A tyrosine flanked by leucines and charged side chains marks a largely helical patch on a DUF2726 domain-containing protein from Enterobacteriaceae, the target of this nanobody.

Target sequence: MDTKLRQLMSDEELEFFSHLTRLCPEGMIPLARIKLTEFVFPLAEYGTDLFYHDFKELNKLTVPFLIYSFKKKKPVCVIYYLKDNKVGFNDSLESWLENCQISLFKIESPKDLYLNEDFLSVLEGE

Starting nanobody: EVQLVESGGGVVQPGGSLRLSCVASRIDFSRSVFAWYRQTPGNQRDWLATIHTDGFAVYADSVKGRFTVSRDNAKNTVYLQMNSLRPEDTALYYCRDLYRGYWGQGTLVTVSS

Co-folded model of the target and the binder:
């Protein structure tokens, strides 16, 4: 099988990601295109039919951007850039993330990062 | 208690220049990220520029090329140099500790038509 390179992010997504990179304080790093099941698991008992059914739902999602805290050893927020239609969204995602103490932000332009008080407060170091 | 105090506002003709200052106290200034905003009556505050701890600056498109943000860690001061001023730049200008959310009281800039 022969392969070729494809661009991971559009030019607009790269500009947005560069804002996230500059905004992150020491001890935090932005990541892009992370499968949800890398950091979110069903609450259902492991090994049950309900667990595997719920896992399949979570496993459909790749989050476009998140900010990871090295101190907390977890994502502190997930960010959807609304001009990015490559990555699916699920109406239940916010509640799934809230159960893990992870905030969800929907951002329409890079400028909005600097105007969102809740987002900026997530980046406050401790 | 953190205090941010802006100064340097005033009345200037179109095409003119002003330099705003923001003096911070009771803060670890060298490790803080600062931003400038402005506000006109009846509107939300608008972000203009951010200055990082290493001096790297990011600008809103509306002011890029006309405004320059800088910092002097020895004086605990952030500056906004505003050139080629236009009537639409008339506003109350604020500095902010970006992450901690502390605001100054603002300094008024009026660009007379």
């Amino acid at each position: 099988m022969d392969t070729k390179l494809r661009q991971l992010m559009s030019d607009e997504e790269l500009e947005f990601f560069s804002h996230l990179t500059r905004l992150c304080p020491e001890g935090m790093i932005p990541l892009a295109r992370i499968k949800l099941t890398e950091f979110v698991f069903p609450l259902a008992e492991y090994g049950t039919d309900l667990f595997y059914h719920d896992f399949k739902e979570l496993n459909k999602l790749t989050v476009p951007f998140l900010i990871y805290s090295f101190k907390k050893k977890k994502p502190v927020c997930v960010i959807y850039y609304l001009k990015d239609n490559k990555v699916g969204f699920n109406d239940s995602l916010e509640s799934w993330l809230e159960n893990c103490q992870i905030s969800l932000f929907k951002i329409e332009s890079p400028k909005d990062l600097y105007l969102n008080e809740d987002f900026l407060s997530v980046l406050e170091g401790e | 208690e953190v205090q941010l105090v802006e100064s340097g506002g005033g009345v200037v003709q179109p095409g003119g220049s002003l330099r705003l200052s923001c003096v911070a106290s009771r803060i670890d200034f060298s490790r803080s990220v600062f931003a400038w905003y402005r506000q006109t009556p009846g509107n939300q505050r608008d972000w203009l520029a951010t200055i990082h701890t290493d001096g790297f600056a990011v600008y809103a498109d509306s002011v890029k090329g006309r405004f320059t943000v800088s910092r002097d860690n020895a004086k605990n001061t952030v500056y906004l140099q505003m050139n080629s001023l236009r009537p639409e730049d008339t506003a109350l200008y604020y500095c902010r500790d970006l992450y901690r959310g502390y605001w100054g009281q603002g300094t008024l800039v009026t660009v007379s038509s």

Every structure and every change in binding described here comes from computer prediction, with no laboratory measurement. Residues are numbered sequentially along each chain, without an antibody numbering scheme. Each variant is built on and compared with the template, the best design so far.

## Variant 1

Binder Phe56, in CDR2, rests against target Arg22. What does F56I do?

Result: The variant outperforms the starting design in silico and becomes the template. Ile56 only grazes Arg22, so the contacts do not explain the gain.

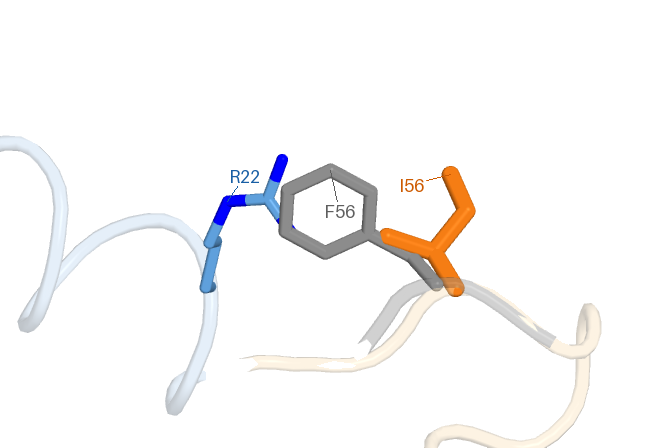
F56I beside target Arg22, with the old side chain in gray, the new one in orange and target residues in blue. These views use one predicted model apiece and draw its polar contacts as dashes; the discussion ignores those that don't recur across predictions.

## Variant 2

How does the binder respond to V58A/R96Q, in CDR2 and CDR3 respectively?

Result: It is predicted to bind far worse. In the template, Val58 touches target Arg22 and Arg96 forms a salt bridge with target Glu117. The variant yields no reliable pose. Losing the charge pair is a plausible cause, but the substitutions cannot be separated.

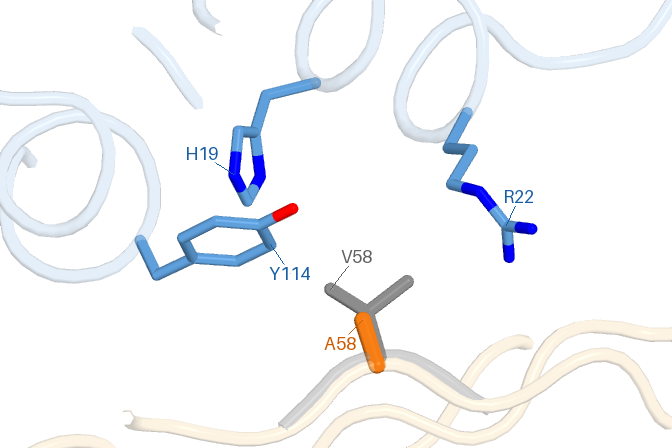
V58A laid onto the template's pose, near target His19, Arg22 and Tyr114.

## Variant 3

Binder His52, in CDR2, hydrogen bonds to the backbone of target Arg22 and lies against Arg22 and Leu23. What follows from H52R?

Result: This substitution is expected to hurt badly. No dependable complex emerges, perhaps because a long, positive side chain is ill suited to a spot beside another arginine.

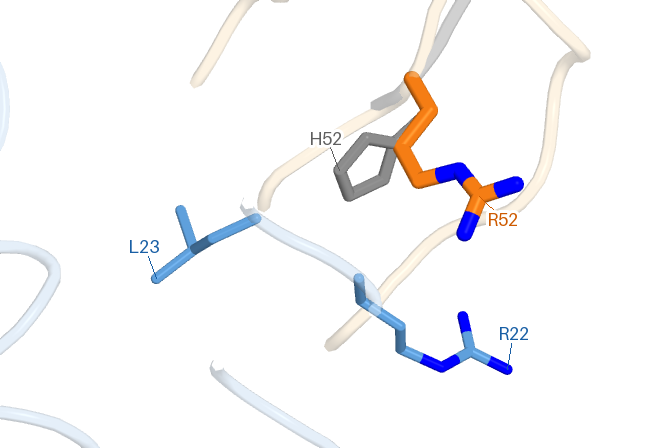
H52R laid onto the template's pose, beside target Arg22 and Leu23.

## Variant 4

What happens with Y99K, in CDR3?

Result: The variant underperforms by a wide margin in silico. Tyr99 hydrogen bonds to the backbone of target Leu23 and nestles against Leu23, Pro25, Leu123 and Glu124. Lys99 merely brushes Glu124, and a salt bridge gained between binder Asp54 and target Arg22 does not compensate. A slender, charged chain seems a poor cover for this mostly nonpolar surface.

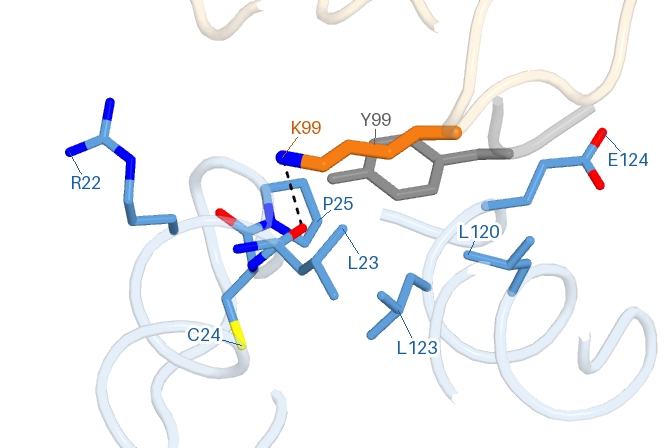
Y99K among target Leu23, Pro25, Leu123 and Glu124.

## Variant 5

How does Y99A, which leaves only a methyl group, compare?

Result: Predicted binding is much worse. With the tyrosine's ring and hydroxyl gone, the binder has no convincing placement, suggesting that this side chain anchors the interface.

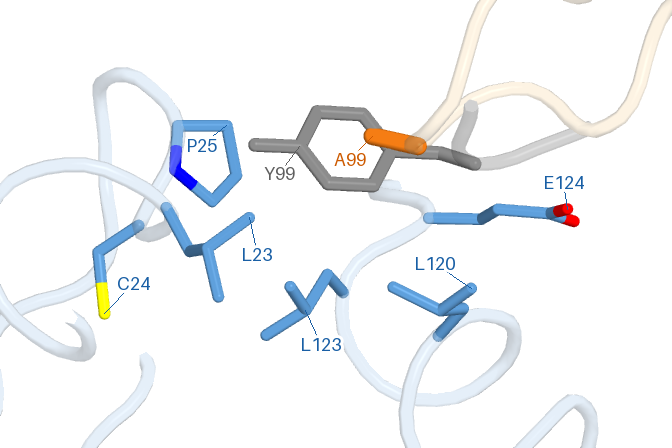
Y99A near target Leu23, Pro25 and Leu123.

## Variant 6

What is the effect of R96Y/R100S, which removes two positive charges from CDR3?

Result: The pair is expected to hurt considerably. Tyr96 trades the salt bridge with target Glu117 for a hydrogen bond to Glu124, while Ser100 loses the arginine's contact with Glu124.

The pose shifts. Binder Thr50 gains target Tyr114, but in the framework, Tyr37 loses its hold on target Tyr114 and Leu115, and Asp46 its salt bridge with target Lys111. The arginines may help position the whole nanobody.

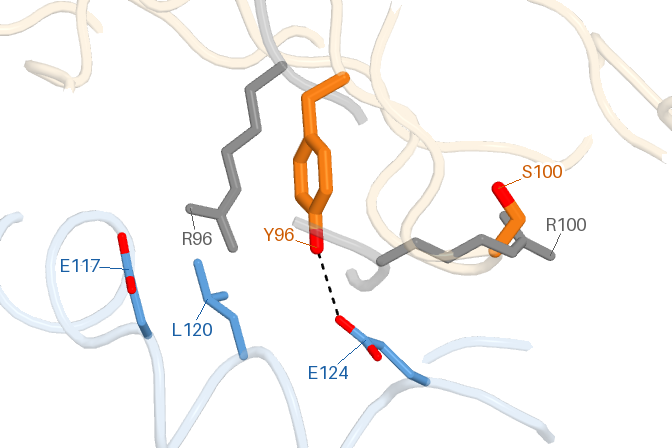
R96Y/R100S near target Glu117, Leu120 and Glu124.

## Variant 7

Where does I56L/Y99F leave the design?

Result: It is predicted to bind about as well as the template, which is retained. Leu56 has no consistent target contact. Phe99 gives up the backbone hydrogen bond and target Pro25, but still meets Leu23, Leu123 and Glu124 and adds Leu120. The ring probably matters more than the hydroxyl.

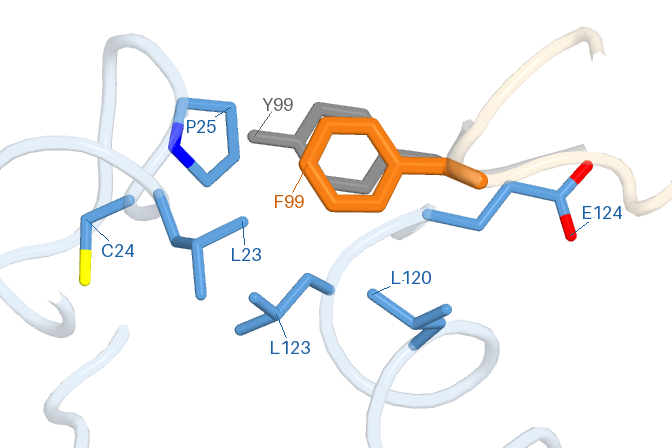
Y99F among target Leu23, Leu120, Leu123 and Glu124.

## Variant 8

V58S/L98V shrinks one side chain in CDR2 and another in CDR3. How does it fare?

Result: It underperforms the template in silico. Ser58 replaces packing against target Arg22 with a hydrogen bond, and Val98 touches target Leu120 as Leu98 does. Reduced nonpolar surface at either position could be responsible.

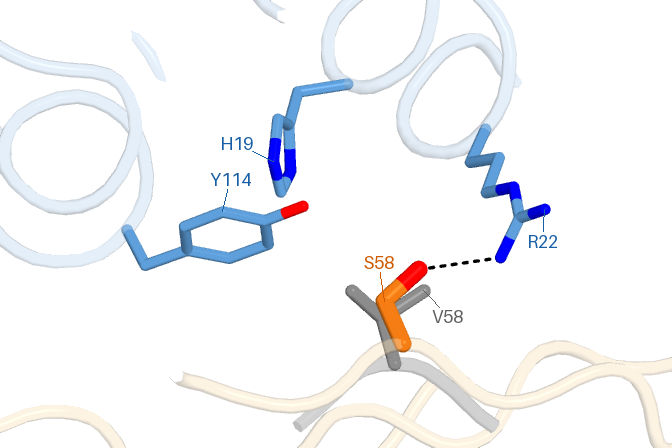
V58S near target His19, Arg22 and Tyr114.

## Variant 9

What comes of A57T/Y99N, in CDR2 and CDR3?

Result: The variant is predicted to bind much worse. Thr57 loses alanine's faint contact with target Arg22, and Asn99 only skims target Leu23, Pro25 and Glu124. Binder Leu98 also leaves target Leu120, while binder Val58 moves from target Arg22 to His19.

Gains elsewhere, including a salt bridge from binder Arg31 to target Glu26, fall short. The missing ring is the likelier cause, though Thr57 may contribute.

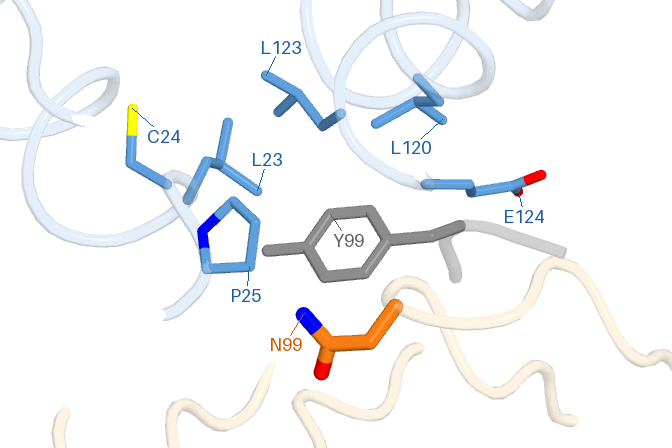
Y99N near target Leu23, Pro25 and Glu124.

## Variant 10

What does V58I, one carbon larger, do in CDR2?

Result: Predicted binding is essentially unchanged, so the template stays. Ile58 keeps target Arg22 and reaches His19, and binder His52 gains a hydrogen bond to the backbone of target Cys24. Extra contacts need not improve a design.

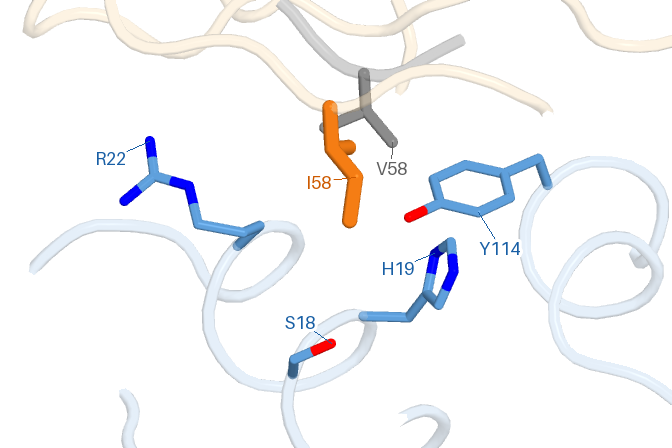
V58I beside target His19 and Arg22.

## Variant 11

And how does V58I/Y99R perform?

Result: This combination is expected to hurt. Ile58 now touches only target His19. Arg99 preserves the hydrogen bond to target Leu23 and the contact with Pro25, but no longer packs against Leu23, Leu123 or Glu124. Binder Leu98 moves from target Leu120 to Tyr114.

Since V58I alone is neutral, Y99R is the probable cause, and the hydrogen bond appears insufficient without the ring.

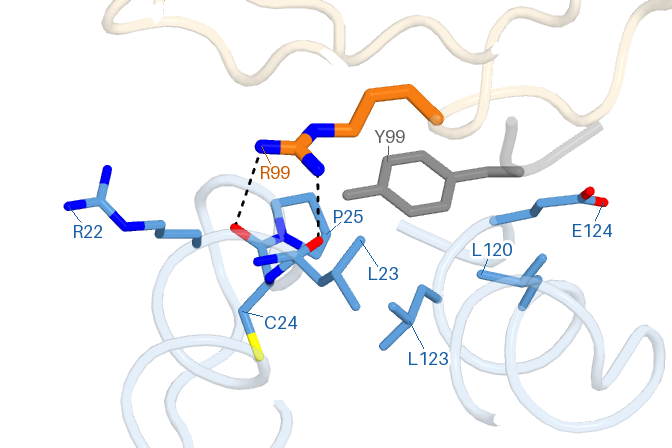
Y99R near target Leu23, Pro25 and Leu123.

## Variant 12

What happens when R96W puts a large aromatic side chain in CDR3?

Result: The variant heavily underperforms in silico, and its pose is unresolved. Tryptophan cannot reproduce the salt bridge with target Glu117. This single substitution supports the inference that losing Arg96 also harms variants 2 and 6.

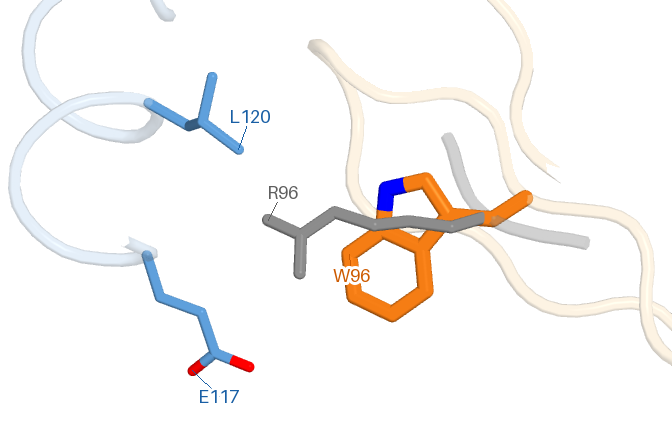
R96W near target Glu117 and Leu120.

## Variant 13

How does the neighboring pair Y99H/R100N affect the design?

Result: It is expected to make little difference, and the template stands. His99 retains the hydrogen bond to target Leu23 and lies against Pro25 and Leu123, while Asn100 makes no lasting contact. Among other adjustments, binder Asp54 gains a salt bridge with target Arg22. Another flat ring seems acceptable at 99, and Arg100 looks dispensable in this setting.

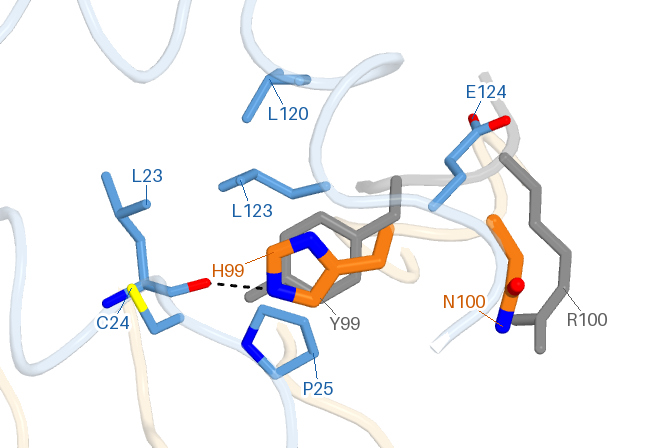
Y99H/R100N near target Leu23, Pro25, Leu123 and Glu124.

## Variant 14

What does H52F/L98I do across CDR2 and CDR3?

Result: The variant is predicted to bind better and becomes the template. Phe52 forgoes histidine's backbone hydrogen bond but still packs against target Arg22 and Leu23. Ile98 keeps target Leu120 and adds Tyr114. Binder Thr50 and Val58 also meet Tyr114, although Val58 leaves target Arg22 and binder Tyr99 leaves target Glu124.

Better nonpolar packing may explain the gain, but neither substitution can be credited alone.

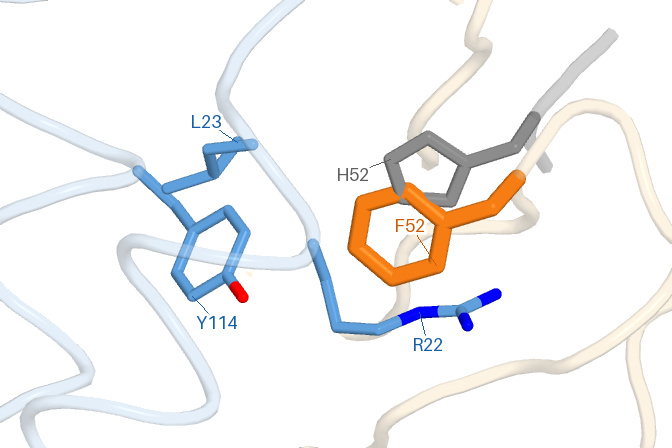
H52F beside target Arg22, Leu23 and Tyr114.

## Variant 15

T50E/Y99E places a negative charge in both CDR2 and CDR3. What is the outcome?

Result: It falls far below the template in silico. The binder adopts a different pose, in which Glu50 hydrogen bonds to target His19 instead of touching Tyr114, and Glu99 has no stable partner. A carboxylate likely suits neither the leucines nor the nearby target Glu124, though T50E may share the blame.

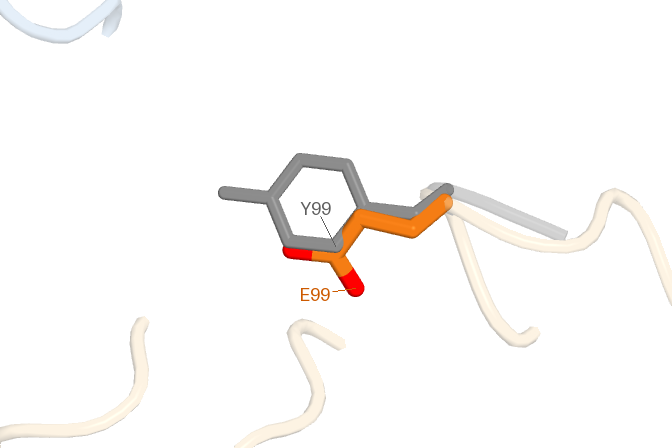
Y99E with the template laid onto the new pose, where no target residue is close enough to draw.

## Variant 16

What does I98F, in CDR3, change?

Result: The substitution is expected to help, and it is kept. Phe98 holds target Tyr114 and Leu120, as Ile98 does, and also reaches Leu23. Binder Tyr99 exchanges target Pro25 for Leu120 and Glu124, while binder Thr50 loses Tyr114. The larger ring apparently spans the nonpolar surface between target helices more fully.

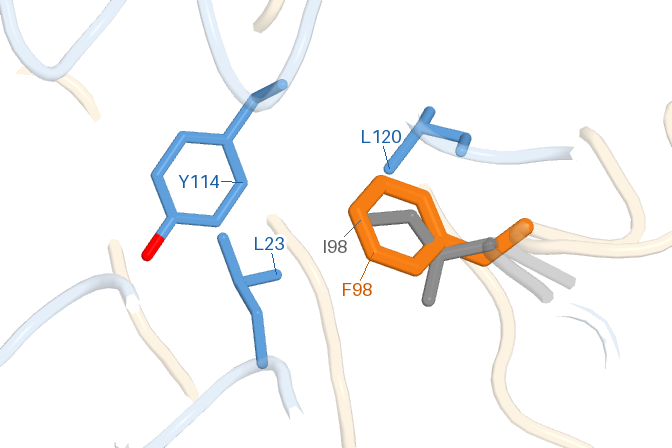
I98F among target Leu23, Tyr114 and Leu120.

## What the target favors

The best design overall is variant 16, carrying H52F/F56I/L98F relative to the start. It is predicted to bind far better than the starting nanobody, with a confidently modelled interface.

Final nanobody: EVQLVESGGGVVQPGGSLRLSCVASRIDFSRSVFAWYRQTPGNQRDWLATIFTDGIAVYADSVKGRFTVSRDNAKNTVYLQMNSLRPEDTALYYCRDFYRGYWGQGTLVTVSS

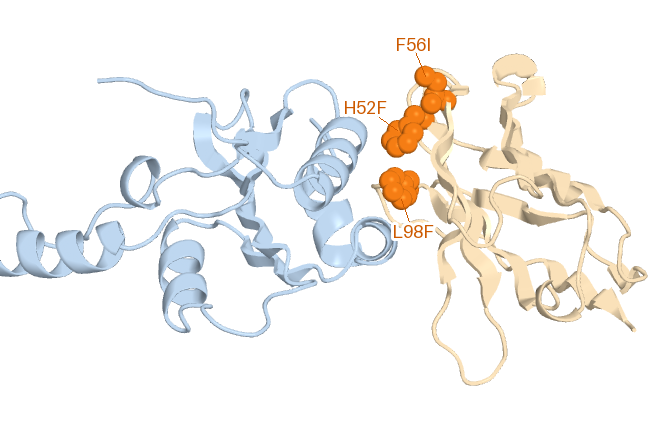
The final complex, with the target in pale blue, the binder in pale orange and side chains that differ from the start as orange spheres.

The predictions favor aromatic side chains over the target's leucines, with charge pairs around them. Binder position 98 does best with phenylalanine, touching target Leu23, Tyr114 and Leu120. Position 99 favors a flat ring near target Leu123: tyrosine serves, and phenylalanine and histidine are tolerated in the pairs tried. Position 96 favors arginine, paired with target Glu117.

In CDR2, Phe52 fits against target Arg22 and Leu23, though its benefit is seen only alongside L98I. Isoleucine is preferred to phenylalanine at 56, and valine or isoleucine suits 58. The final model also uses binder residues never varied: Tyr37 and Trp47 against target Tyr114 and Leu115, Asp46 paired with target Lys111, and Asp54 with target Arg22.

The predictions argue against replacing binder Arg96, putting arginine at 52, or exchanging the ring at 99 for a small or charged side chain.